Biochemist: What is the target, and how does the starting design sit on it?

Structural biologist: It is an oxidoreductase molybdopterin-binding domain-containing protein from Chlorobiaceae, possibly just one domain of it. Every structure and binding effect here is computed, not measured.

Biochemist: The target sequence is: MRVVENENTAIVCDSGQTKHRYRTFRGVLLKDFIDSAGVDMPNPRRRGEYYVLVRSTDDYNVIFAYNELYYGPAGEHTWVVFETDGEPLGENGPFLLLTAGDRVTGPRYVKCVNAVEVSKVAVPAP

The starting design, an 86-residue minibinder, is: GEDDTRTTIELGLLRSKPGVMLILSISRRADGSIERANAQFLDENPTPEEFEELLPLVIEALRARGVSEERIRRVVERLRERLRRR

Structural biologist: The binder's first strand pairs with the target's strand from Asn114 to Val118. The binder's Ile9, Leu11 and Ile23 cover a hydrophobic patch that includes the target's Phe33, Ala37 and Phe95.

Biochemist: The first candidate is Asp3Phe + Arg6Tyr + Glu35Lys + Asp43Pro. What do the original residues do?

Structural biologist: On the target, Asp3 grazes Lys120, Arg6 lies against Glu117 and Ser119, Glu35 sits near the like-charged Asp40, and Asp43 forms a salt bridge with Arg26. The model rates this candidate less likely to bind. The pose shifts, and although Lys35 pairs with the target's Asp40, losing the Arg26 bridge and most of Arg6's contact may outweigh that.

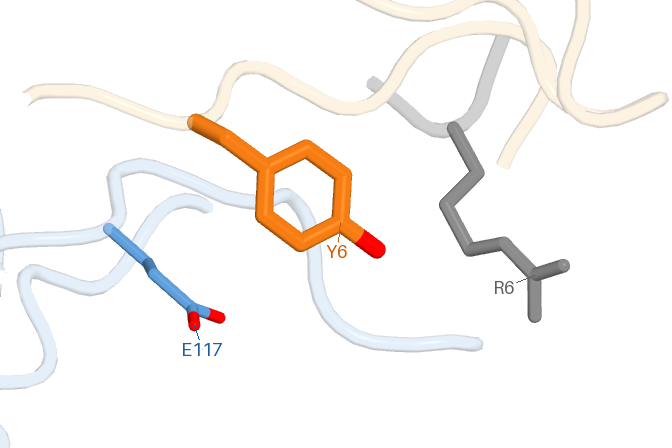
Arg6Tyr near the target's Glu117, with the old binder overlaid on the new pose; in close-ups, old side chains are gray, new ones orange and target residues blue. Throughout, dashed lines are the polar contacts of just the one model drawn; the description keeps to bonds found in a majority of the models.

Biochemist: Back on the starting design, what about Thr5Tyr + Arg6Tyr?

Structural biologist: Thr5 brushes the target's Tyr50, Val118 and Lys120, next to Arg6's contact with Glu117. Binding is predicted to be less likely. Neither tyrosine finds a firm contact, so the rings seem a poor substitute.

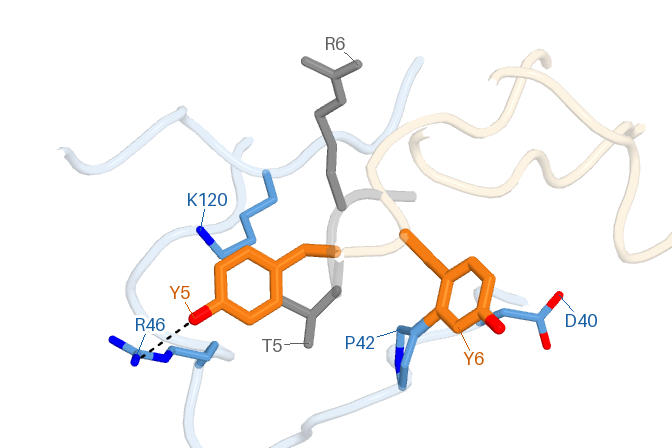
Thr5Tyr + Arg6Tyr, overlaid, with the target's Asp40, Pro42 and Lys120.

Biochemist: And Asp3Ser + Glu10Arg + Leu11Ile + Ile23His?

Structural biologist: Asp3 and Glu10 make only glancing contacts. Leu11 and Ile23 both cover the target's Phe33 and Phe95, and Leu11's backbone hydrogen-bonds to Asn114. By the model, this one is far less likely to bind. Ile11 loses the Asn114 bond, while His23 leaves Phe95 and bonds to Ser36. A polar ring may suit this greasy patch badly, though four swaps share the blame.

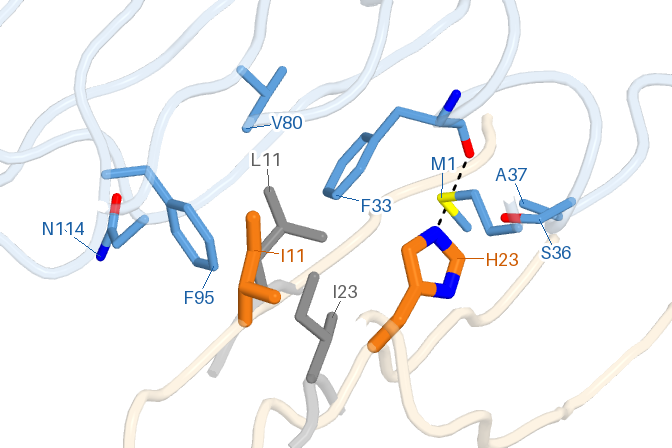
Leu11Ile and Ile23His with the target's Phe33, Ser36, Phe95 and Asn114.

Biochemist: How does Gly12Leu + Arg36Lys fare?

Structural biologist: Gly12 skims the target's Phe95, and Arg36 rests on its Gly38. The predicted chance of binding is about the same, so the starting design stays. Leu12 adds no real contact, and Lys36 keeps the charge while bonding to the backbone of the target's Ser36.

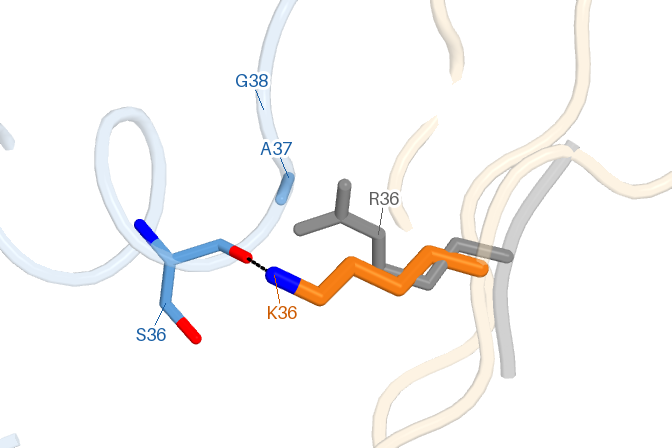
Arg36Lys beside the target's Ser36, Ala37 and Gly38.

Biochemist: What about Arg6Tyr + Leu11Ile?

Structural biologist: These replace the residues lying against the target's Glu117 and its two phenylalanines, and the candidate comes out less likely to bind in the model. Tyr6 leaves Glu117, while Ile11 touches Phe33 and Val116 but gives up Phe95 and Asn114. Either loss could be responsible.

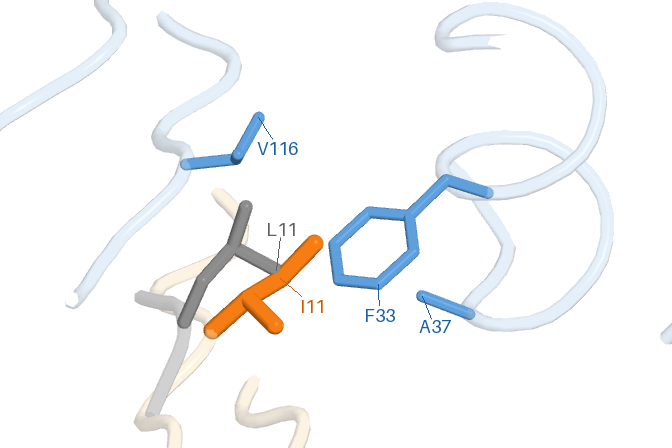
Leu11Ile, overlaid, with the target's Phe33, Ala37 and Val116.

Biochemist: And Leu11Phe + Leu13Phe?

Structural biologist: Both leucines touch the target's Phe95. The model makes binding less likely. Phe11 reaches more of the target but loses the backbone bond to Asn114, and Phe13 moves over to Pro94. The rings may be too bulky for close strand pairing.

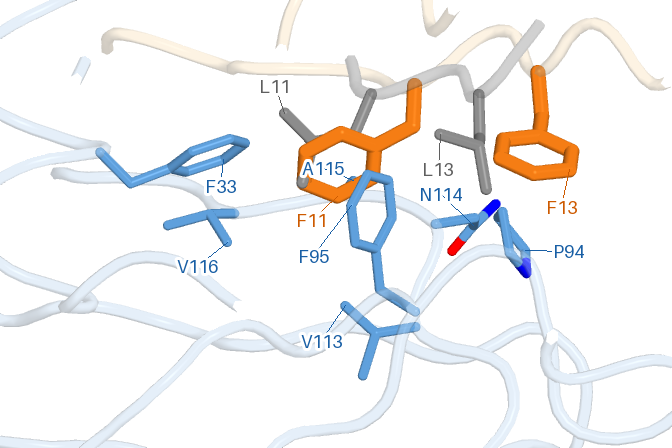
Leu11Phe + Leu13Phe around the target's Phe33, Pro94, Phe95 and Asn114.

Biochemist: Next is Thr7Arg + Ile9Met + Ser27Phe + Arg29His.

Structural biologist: Thr7 and Ile9 pair with the target's strand and touch its Val39, with Ile9 also on Ile34 and Ala37. Ser27 bonds to Ala37's backbone, and Arg29 grazes Asp40. This candidate is less likely to bind, by the model. Strand pairing survives, but the Val39 and Ile34 contacts and Ser27's bond go. Compact, branched side chains may fit positions 7 and 9 better.

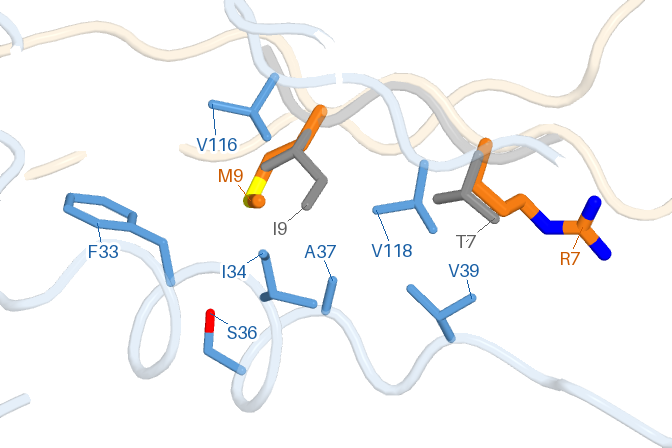
Thr7Arg and Ile9Met with the target's Ile34, Val39, Val116 and Val118.

Biochemist: What happens with Leu11Ala + Gln40Asn?

Structural biologist: Leu11 sits on the target's phenylalanines, and Gln40 on its Met1. The model finds the pair more likely to bind, making this the best design so far. Ala11 keeps both rings and the Asn114 bond, Asn40 adds a hydrogen bond to the target's Ser36, and the binder's Phe41 pairs with Met1's backbone. Shorter side chains may let the surfaces settle together, though neither swap is tested alone.

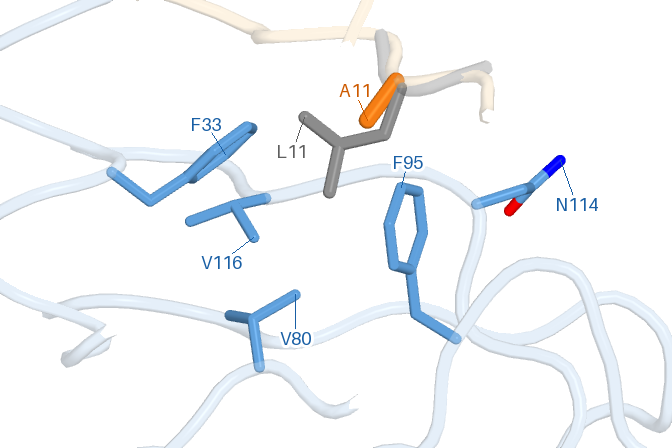
Leu11Ala with the target's Phe33, Phe95 and Asn114.

Biochemist: Building on that, Leu42Arg + Asp43Glu?

Structural biologist: Leu42 lies on the target's Val3 and Phe82, and Asp43 pairs with Arg26. Predicted binding becomes far less likely. Arg42 leaves Phe82 for Met1 and Ser36, and Glu43 loses the bridge despite keeping its charge. This loop probably needs both a hydrophobic contact and an acid of the right length.

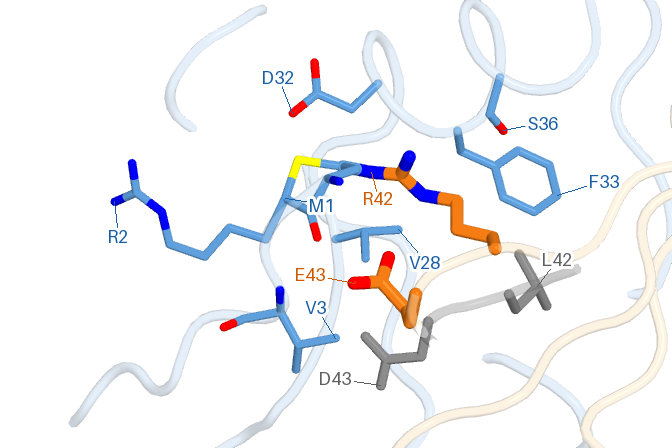
Leu42Arg + Asp43Glu, overlaid, near the target's Met1, Val3 and Ser36.

Biochemist: How about Arg6Glu + Glu35Gln + Asn40Asp + Phe41Tyr?

Structural biologist: Arg6 now forms a salt bridge with the target's Glu117, Glu35 touches its Asp40, and the binder's Asn40 and Phe41 hold Met1. The result is less likely to bind, the model says. Positions 40 and 41 lose steady contact, and Glu6 drops away from Glu117, plausibly through charge repulsion.

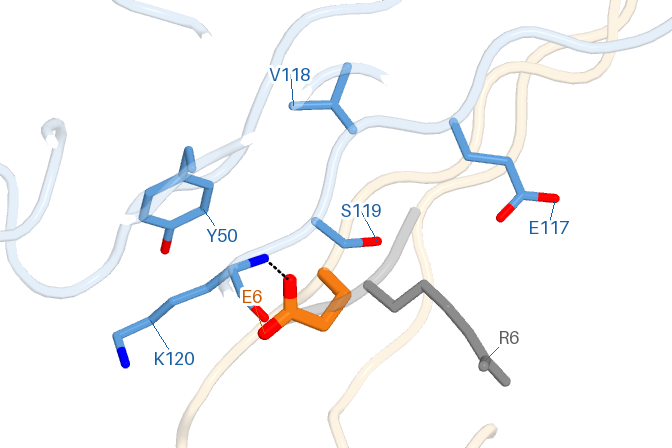
Arg6Glu with the target's Glu117, Ser119 and Lys120.

Biochemist: And Thr8Val + Arg36Glu?

Structural biologist: Thr8 lightly touches the target's strand, while Arg36 now bridges to its Asp40. In the model, binding is less likely. Val8 settles against Glu117, but Glu36 has no stable contact, perhaps because Asp40 repels it.

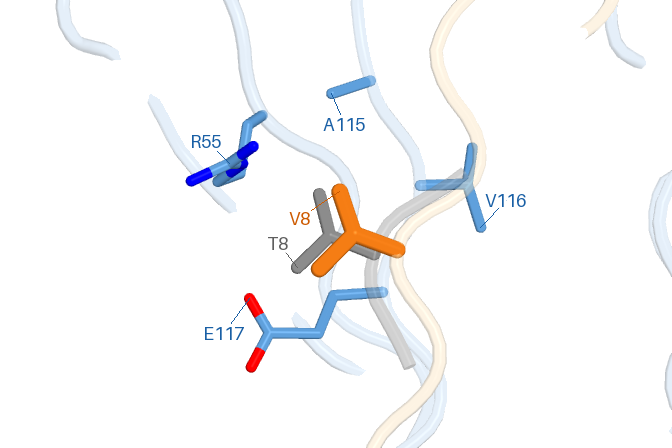
Thr8Val beside the target's Arg55 and Glu117.

Biochemist: What of Glu2Tyr + Asp43Leu?

Structural biologist: Both acids form salt bridges, to the target's Lys120 and Arg26 respectively. The candidate is predicted to be less likely to bind. Tyr2 meets Pro42 and Leu43 meets Phe82, but these hydrophobic contacts apparently do not repay the lost charge pairs.

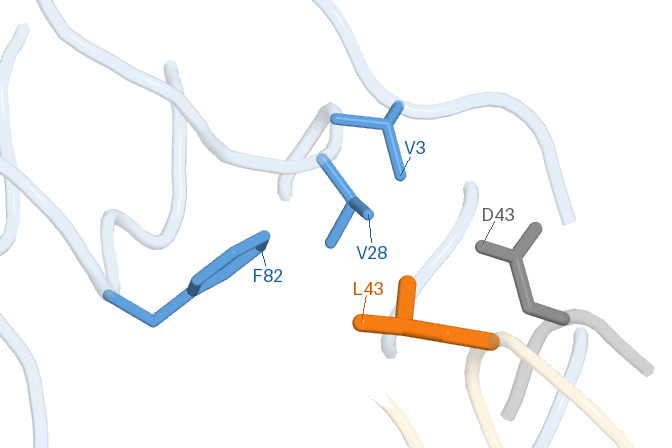
Asp43Leu, overlaid, with the target's Val3, Val28 and Phe82.

Biochemist: Then Thr5Leu + Ile9Arg + Leu13Phe + Arg36Gln?

Structural biologist: Thr5 makes light contacts, Ile9 covers the target's Phe33, Ile34 and Ala37, Leu13 spans Phe82 and Phe95, and Arg36 pairs with Asp40. The model judges this far less likely to bind and cannot place the binder reliably. A charge forced into Ile9's hydrophobic site is a reasonable suspect, but there are no dependable contacts to confirm it.

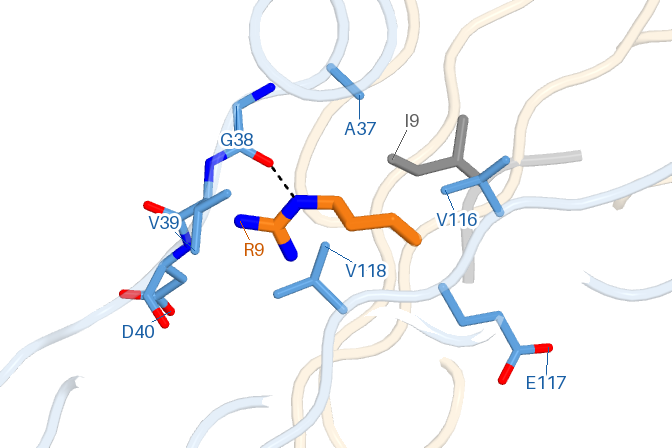
Ile9Arg near the target's Ala37, Val39 and Val116.

Biochemist: What does Ile23Leu + Arg78Lys do?

Structural biologist: Ile23 touches the target's Phe33 and Phe95, while Arg78, on a helix, has no lasting contact. This one is more likely to bind, by the model, and becomes the best design so far. Leu23 keeps both rings and adds Met1, and the binder's Arg15 gains a bridge to Glu83. Since Lys78 stays off the target, leucine's shape is the likelier cause. The Arg6 bridge and Ala11's backbone bond both go, so neither appears indispensable.

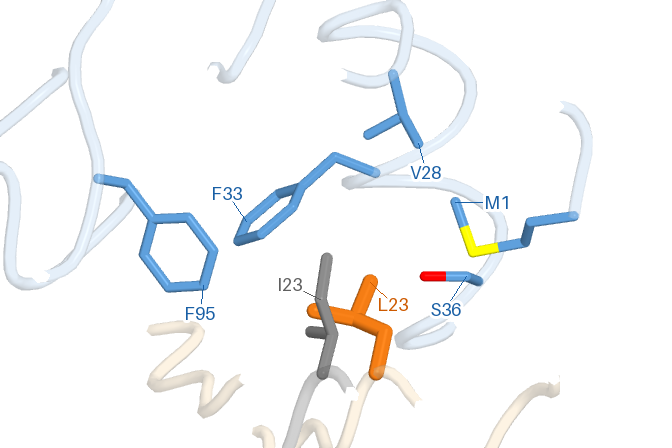
Ile23Leu with the target's Met1, Phe33 and Phe95.

Biochemist: From there, Gly12Ile + Ser27Ala + Glu35Ala + Glu70Ala?

Structural biologist: Gly12 and Ser27 only brush the target, Glu35 is near its Asp40, and Glu70 makes no steady contact. The model rates binding more likely, so all four carry forward. No new side chain makes a firm contact, but the binder's Thr7 gains hydrogen bonds to Asp40 and Arg6 returns to Glu117. Removing the repulsion at position 35 may help, though no variant isolates it.

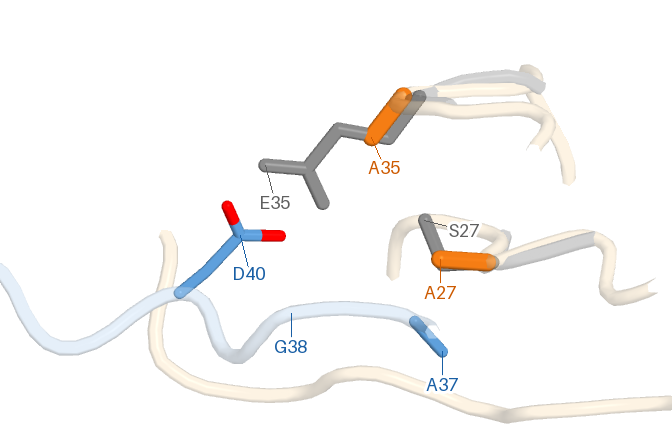
Ser27Ala and Glu35Ala by the target's Ala37, Gly38 and Asp40.

Biochemist: And Ile12Val + Met21Arg?

Structural biologist: Ile12 grazes the target's Phe95, and Met21 rests on Phe82. The predicted likelihood of binding barely moves, and neither swap is kept. Val12 behaves like Ile12, while Arg21 loses Phe82, suggesting that contact is dispensable.

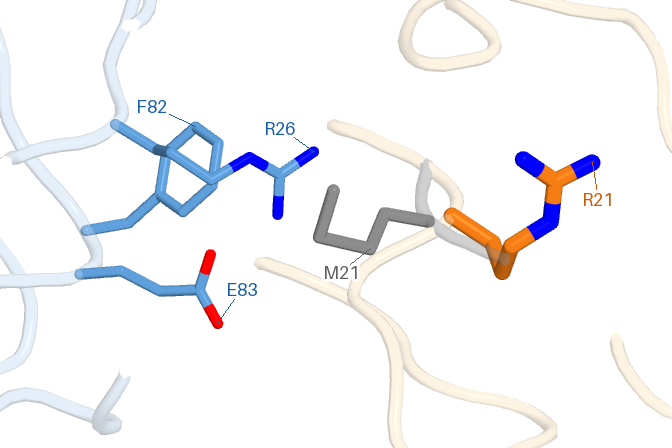
Met21Arg near the target's Arg26, Phe82 and Glu83.

Biochemist: What about Ile9Val + Ala11Gly?

Structural biologist: Ile9 touches the target's Phe33, Ile34, Ala37 and Val116, and Ala11 its two phenylalanines. By the model, this is about as likely to bind, so the best design so far stands. Val9 keeps Phe33, Ala37 and its backbone bond, while Gly11 hardly reaches the rings. New contacts from the binder's Ser25 and Ala27 may compensate.

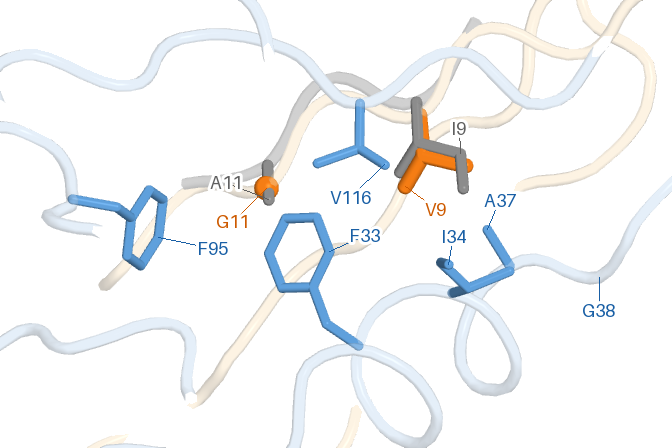
Ile9Val + Ala11Gly with the target's Phe33, Ala37, Phe95 and Val116.

Biochemist: Which design is best overall?

Structural biologist: The one carrying Leu11Ala + Gly12Ile + Ile23Leu + Ser27Ala + Glu35Ala + Gln40Asn + Glu70Ala + Arg78Lys. By the model, it is far more likely to bind than the start, and its predicted interface is confident. Its sequence is: GEDDTRTTIEAILLRSKPGVMLLLSIARRADGSIARANANFLDENPTPEEFEELLPLVIEALRARGVSEARIRRVVEKLRERLRRR

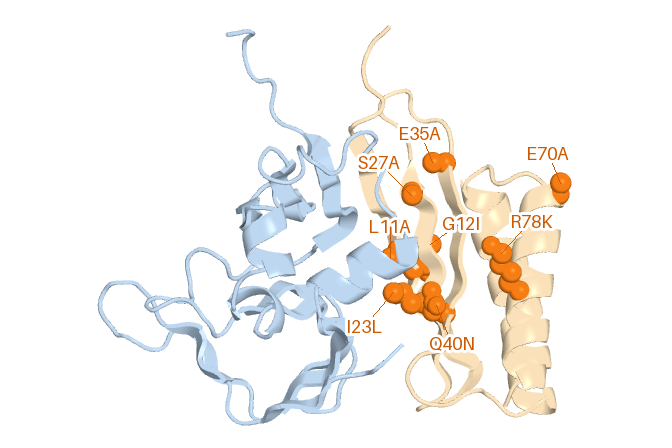
The final complex, with the target pale blue, the binder pale orange and the changed side chains as orange spheres.

Biochemist: So what does this target want from a binder?

Structural biologist: The predictions favor a strand paired with the target's Val116 and Val118, with threonine at binder position 7 and a branched hydrophobic residue at 9. Over the target's Phe33 and Phe95, they favor a small residue at 11 and leucines at 13 and 23. Near its Met1 and Phe82, they favor Asn40, Phe41 and Leu42 on the binder.

Around the rim, the favored charges are Arg6 facing the target's Glu117, Asp43 facing Arg26, and a basic residue at 36 near Asp40, with a neutral one at 35. Positions 12 and 21 look tolerant. Most swaps come in groups, so individual effects are inferred, but the predictions argue against aromatic rings at 6, 11 and 13, polar or charged groups at 9, 23 and 42, and acids facing the target's own acids.